# Tracing side-chain replacements in a minibinder against coactosin-like protein

The target was coactosin-like protein from Thoracicalcarea.

Target sequence: MTTVDADSVAAGYDDVRSDQRTDVNWMVLKYEGNQIINSCTGDSFEELQEQFKDDERAFVYLRINTGDEMSKRTKFALLIWLGPEVSVLKKARMSTDRALVKQIIQNFSVEIMLESRGELDLEYLRSRVEKAGGSVYGTGHH

Starting minibinder: SEAREAAEVALRGEILDVLEKYRREGGDPEEVQRRVREIIERKRREYPENILAALRQTRRDLRGVKVVEDVFAEYVRLVQ

Every structure and outcome here was computed, so a prediction, rather than an experiment, decided how each mutant fared.

## 1. L16E+D17E+R23L

The binder mutant L16E+D17E+R23L ranked far worse than the starting design, which remained the reference. In the reference's first helix, L16 lay against target A92 and R93, D17 formed a salt bridge with R93, and R23 rested on target L89. The mutant could not be placed reliably on the target. Putting a charge at the hydrophobic position 16 was a plausible cause, although the replacements were not tested separately.

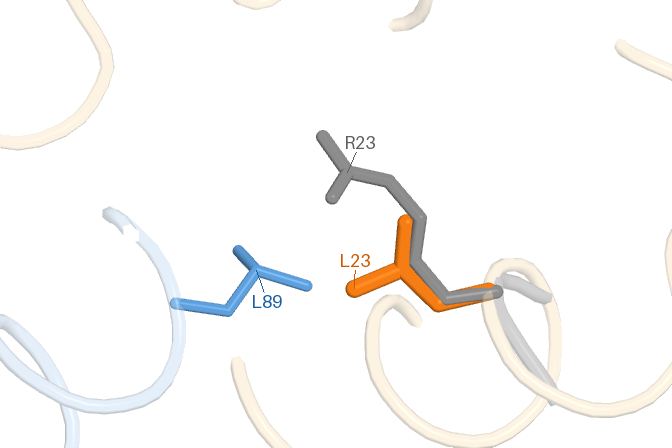
R23L near target L89, overlaid on the reference pose, with the old side chain in gray, the new one in orange and the target in blue. In every panel, a dashed line is a polar contact in that particular model; some don't hold up in repeat predictions, and the text doesn't count them.

## 2. L19E+L62K

L19E+L62K was predicted to destabilize the complex severely. Binder L19 had packed against target L89, while L62, in helix 3, had grazed target V88, L89 and A92. With both leucines replaced, no dependable binding mode emerged. Charged groups are costly to remove from water, and these nonpolar target side chains probably offered nothing in return.

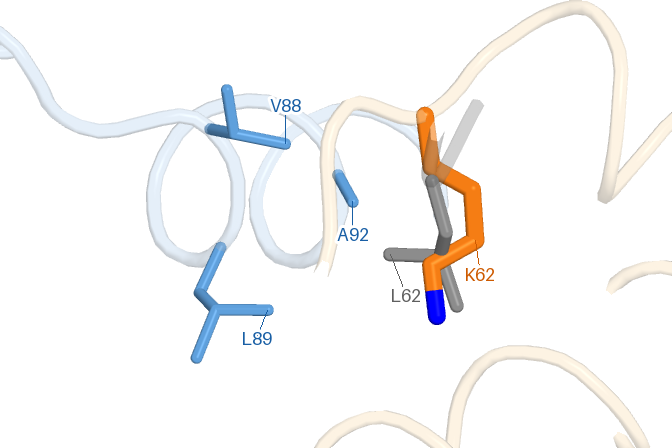
L62K, superimposed on the reference pose, beside target V88, L89 and A92.

## 3. L16Y+L19F+V65L

In silico, L16Y+L19F+V65L underperformed by a wide margin. Binder L16 and L19 had covered target L89, A92 and R93, and the binder's loop residue V65 had brushed target V88 and L89. The replacements kept much of the hydrophobic character but added bulk, and the binder's placement became uncertain. Crowding may have been responsible.

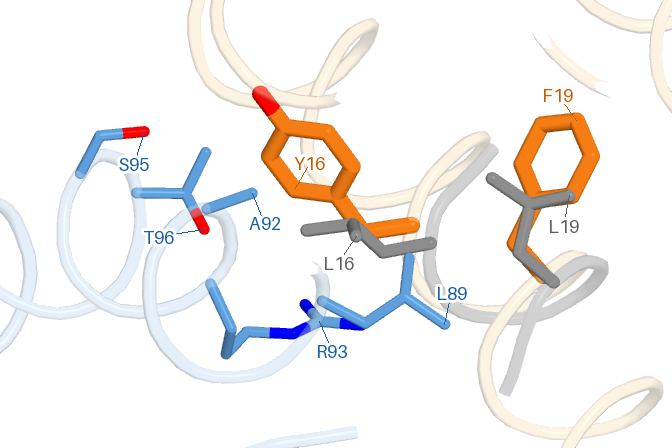
L16Y+L19F with target L89, A92, R93, S95 and T96.

## 4. R12K+L62A+V65I

R12K+L62A+V65I ranked far below the reference. Binder R12, in helix 1, had both leaned on target T96 and hydrogen-bonded to it, while binder L62 and V65 had made glancing contact around target V88 and L89. The mutant yielded no trustworthy arrangement. Lysine kept the charge but lacked arginine's hydrogen-bonding geometry, alanine removed nonpolar surface, and isoleucine enlarged the loop residue. Any of these could have mattered.

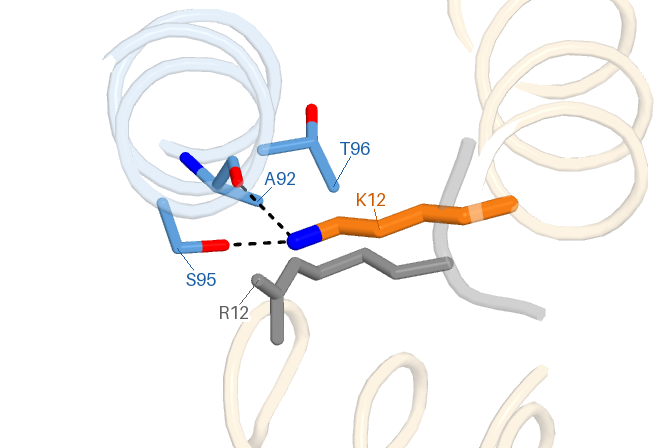
R12K beside target A92, S95 and T96.

## 5. G13S+L16K+D61Q

A large destabilization was predicted for G13S+L16K+D61Q. Binder G13 had sat lightly against target R93 and T96, one helical turn from L16, and binder D61 in helix 3 had skimmed target V88, A92 and S95. The new contacts could not be determined. One likely difficulty was that lysine put a positive charge where L16 had packed against the positively charged target R93.

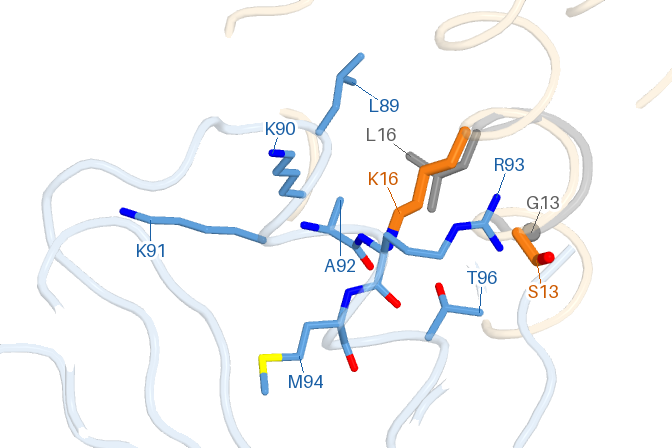
G13S+L16K, overlaid on the reference pose, with target residues including L89, A92, R93 and T96.

## 6. L16N+E20K

L16N+E20K also ranked much worse. In helix 1 of the reference, E20 had joined D17 in pairing with target R93. The mutant had no well-defined position on the target. Reversing the charge presumably turned attraction into repulsion, while the polar asparagine was probably a poor substitute for leucine against target A92 and R93.

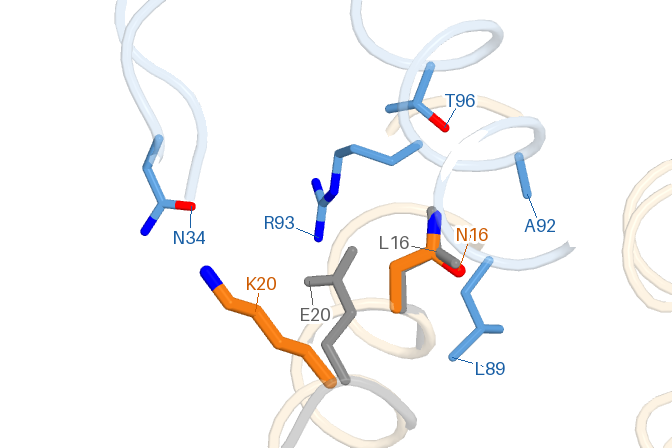
L16N+E20K, superimposed on the reference pose, with target N34, L89, A92, R93 and T96.

## 7. R23F+D61E

R23F+D61E left the ranking essentially unchanged and was not carried forward. Binder F23 rested on target L89 as arginine had, suggesting that this contact did not need a charge. Binder E61, one methylene longer than aspartate, turned a marginal contact into a hydrogen bond with target S95. Either both replacements had little effect, or their effects cancelled.

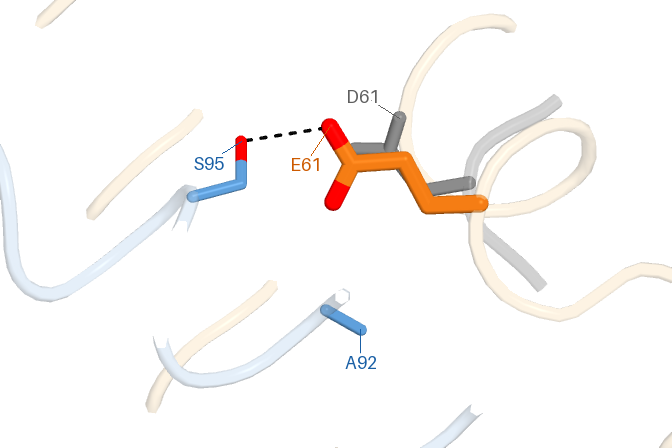
D61E next to target A92 and S95.

## 8. L19Q+L62E

L19Q+L62E underperformed heavily in silico. Binder L19 had lain on target L89, with L62 at the edge of the same nonpolar patch, and without them no credible complex was modelled. Both signs of charge had now fared poorly at position 62, which pointed to polarity as the problem. Each mutant had also lost L19, however, so the positions could not be judged separately.

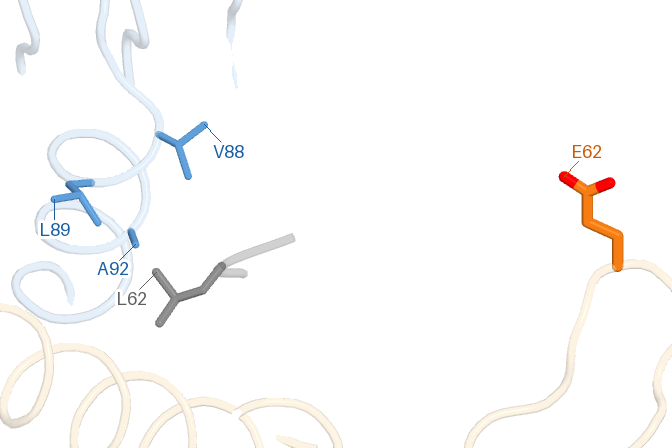
L62E, overlaid on the reference pose, near target V88, L89 and A92.

## 9. R12W+R63E

R12W+R63E was predicted to destabilize the complex greatly. Binder R12 had engaged target T96, whereas R63, in a binder loop, had only just reached target V88. The mutant's docking was unresolved. A rigid indole may have fitted poorly where a flexible polar side chain had been, though the charge reversal in the loop could also have contributed.

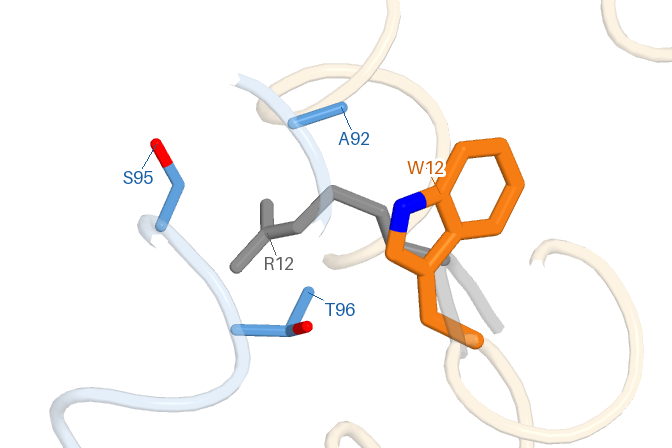
R12W with target A92, S95 and T96.

## 10. R23Q+R59Q

R23Q+R59Q outperformed the starting design in silico and became the reference. Binder Q23 kept the packing against target L89, and position 59 in helix 3 had no persistent target contact before or after. The contacts therefore did not explain the gain. Removing positive charge may have suited a site containing target R93 and R98.

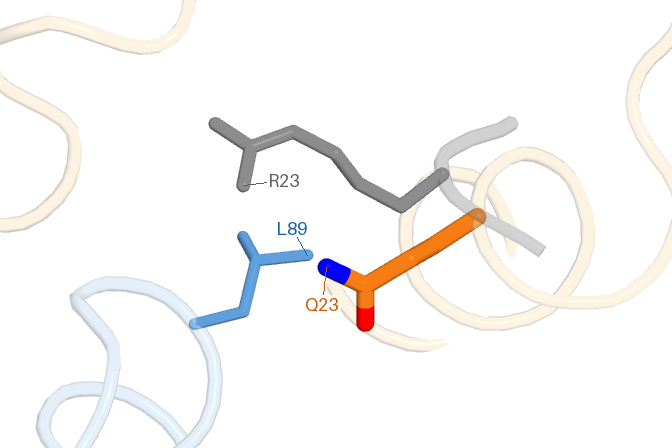
R23Q beside target L89.

## 11. R12Q+V65A

R12Q+V65A ranked better than the new reference, and both replacements were carried forward. Binder Q12 retained arginine's hydrogen bond to target T96 and added one to the backbone of target A92. Binder A65 gave up valine's faint contact with target V88 and L89.

Elsewhere, binder V9 settled onto target T96, and binder D61 packed against target A92 and hydrogen-bonded to S95. The smaller side chains may have let the helices seat more closely, although neither could be credited alone.

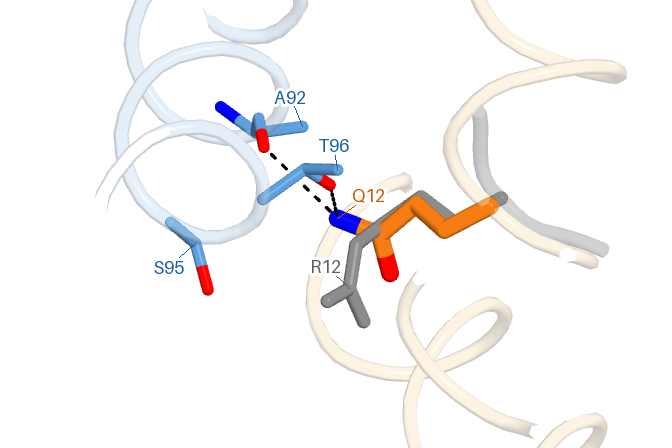
R12Q with target A92, S95 and T96.

## 12. R4E+E30A+Y75Q

R4E+E30A+Y75Q ranked far worse. These binder positions, in helices 1, 2 and 4 respectively, made no lasting contact with the target in either design. Even so, target T96 lost its packing with binder V9 and its hydrogen bond with binder Q12. The effect was presumably indirect, perhaps through a change in the binder's fold or orientation.

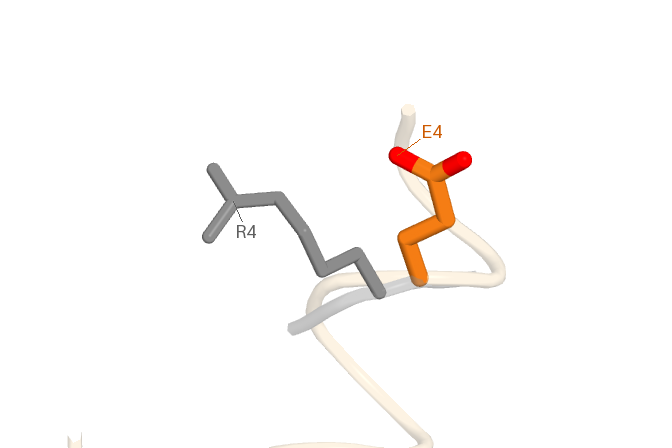
R4E, with no target residue near enough to be shown.

## 13. V9Y+D17Q+L62I

For V9Y+D17Q+L62I, the prediction was a much less stable complex. Binder Y9 extended valine's packing from target T96 to A99 as well. However, the neutral Q17 lost the salt bridge to target R93 and only grazed that residue and M1. Binder I62 merely brushed target V88, L89 and A92, where leucine had packed against A92. The added aromatic contact apparently could not make up for the lost charge pair and looser packing.

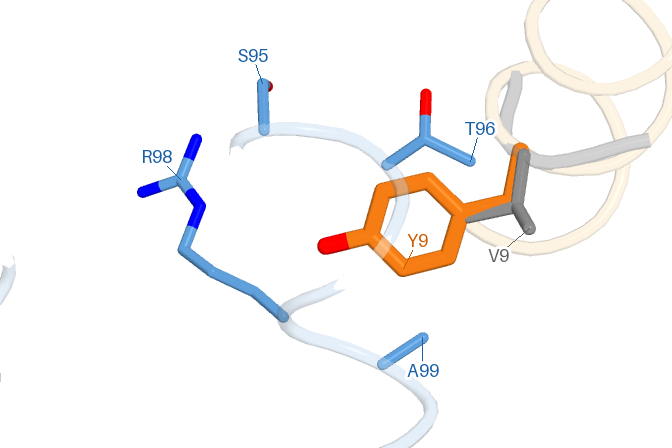
V9Y near target S95, T96, R98 and A99.

## 14. D17E+L19I+L62V

D17E+L19I+L62V fell far behind the reference in silico. Binder D17 had paired with target R93, L19 had covered target L89, and L62 had met target A92. Although every replacement preserved its chemical class, the mutant could not be positioned with confidence. Shape therefore seemed to matter: glutamate reaches farther than aspartate, and isoleucine and valine branch closer to the backbone than leucine.

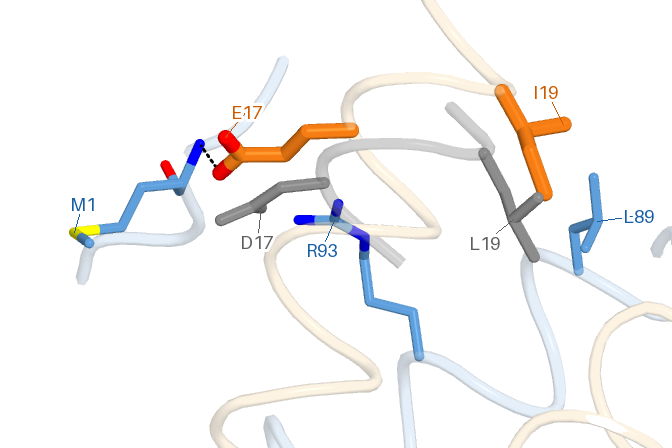
D17E+L19I with target M1, L89 and R93.

## 15. E20Q+D61S

E20Q+D61S was predicted to be strongly destabilizing. Binder E20 had formed a salt bridge with target R93, and D61 had lain against target A92 while hydrogen-bonding to S95. No reliable geometry remained. Glutamine lacked the charge for the salt bridge, and serine may have been too short to maintain aspartate's contacts.

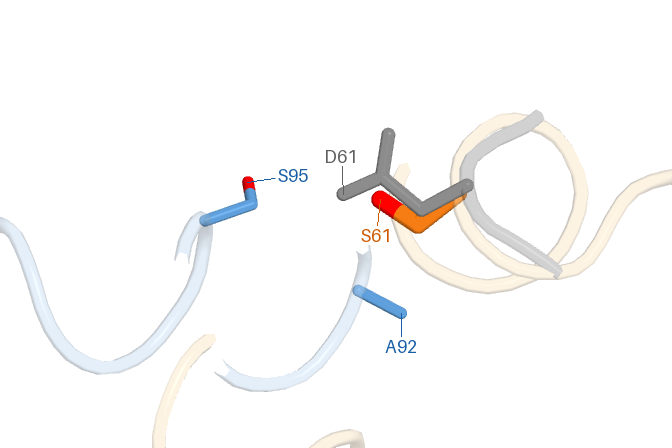
D61S beside target A92 and S95.

## 16. Q57R+D61E+Y75Q

Q57R+D61E+Y75Q was predicted to stabilize the complex and became the reference. In helix 3, binder Q57 had made no consistent contact, but R57 hydrogen-bonded to both the backbone and side chain of target S95, despite approaching the like charge of target R98. Binder E61 kept the hydrogen bond to S95 but lost aspartate's packing against target A92. Binder position 75 stayed out of the interface.

D61E had already appeared in a neutral mutant and Y75Q in a much poorer one. That made arginine's reach an appealing explanation, but no mutant isolated it.

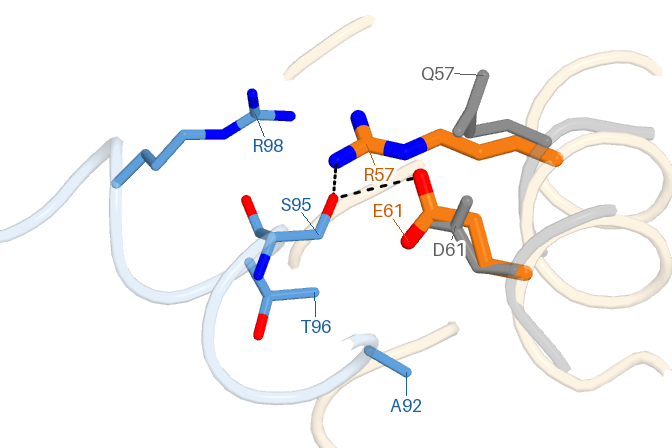
Q57R+D61E with target A92, S95, T96 and R98.

## 17. V9R+R24E+L62F

V9R+R24E+L62F ranked much worse, leaving the reference in place. There, binder V9 had only skimmed target T96 and A99, R24 in helix 1 had no regular target partner, and L62 had packed against target A92. The mutant gave no convincing binding mode. Phenylalanine may have been too bulky beside A92, although the charge changes could not be excluded.

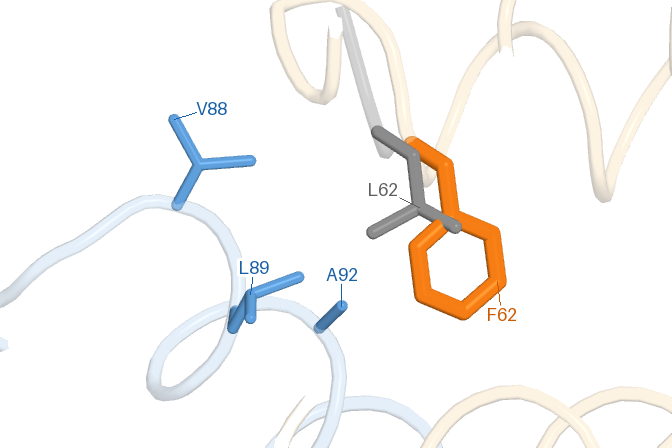
L62F near target V88, L89 and A92.

## The resulting design

The best design was mutant 16, which carried R12Q+R23Q+Q57R+R59Q+D61E+V65A+Y75Q relative to the start. It ranked far better than the starting design, and its interface was predicted with confidence.

Final sequence: SEAREAAEVALQGEILDVLEKYQREGGDPEEVQRRVREIIERKRREYPENILAALRRTQRELRGAKVVEDVFAEQVRLVQ

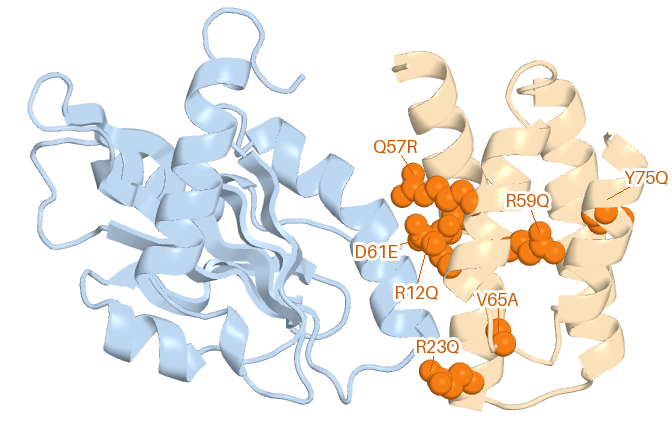
The whole final complex, with the target in pale blue, the binder in pale orange and side chains that differ from the start as orange spheres.

## What the target wanted from a binder

The predictions favored leucines at binder positions 16, 19 and 62, covering target L89, A92 and R93. Beside them, they favored the acidic binder residues D17 and E20, both paired with target R93, with D17 also hydrogen-bonding to the backbone of target M1.

Around that center, the favored side chains were polar and flexible. Binder Q12 bonded to the backbone of target A92 and, in the final model, rested on T96. Binder R57 and E61 reached target S95. Binder position 23 packed against target L89 as arginine, phenylalanine or glutamine, and the best design combined glutamine there with a small alanine at loop position 65.

The predictions disfavored mutants that made the central leucines polar, charged, aromatic or differently branched, removed the negative charges facing target R93, or put lysine or tryptophan at binder position 12. Even replacements away from the interface were not always harmless. Because every mutant combined several replacements, these predicted preferences were firmer for the interface as a whole than for any single position.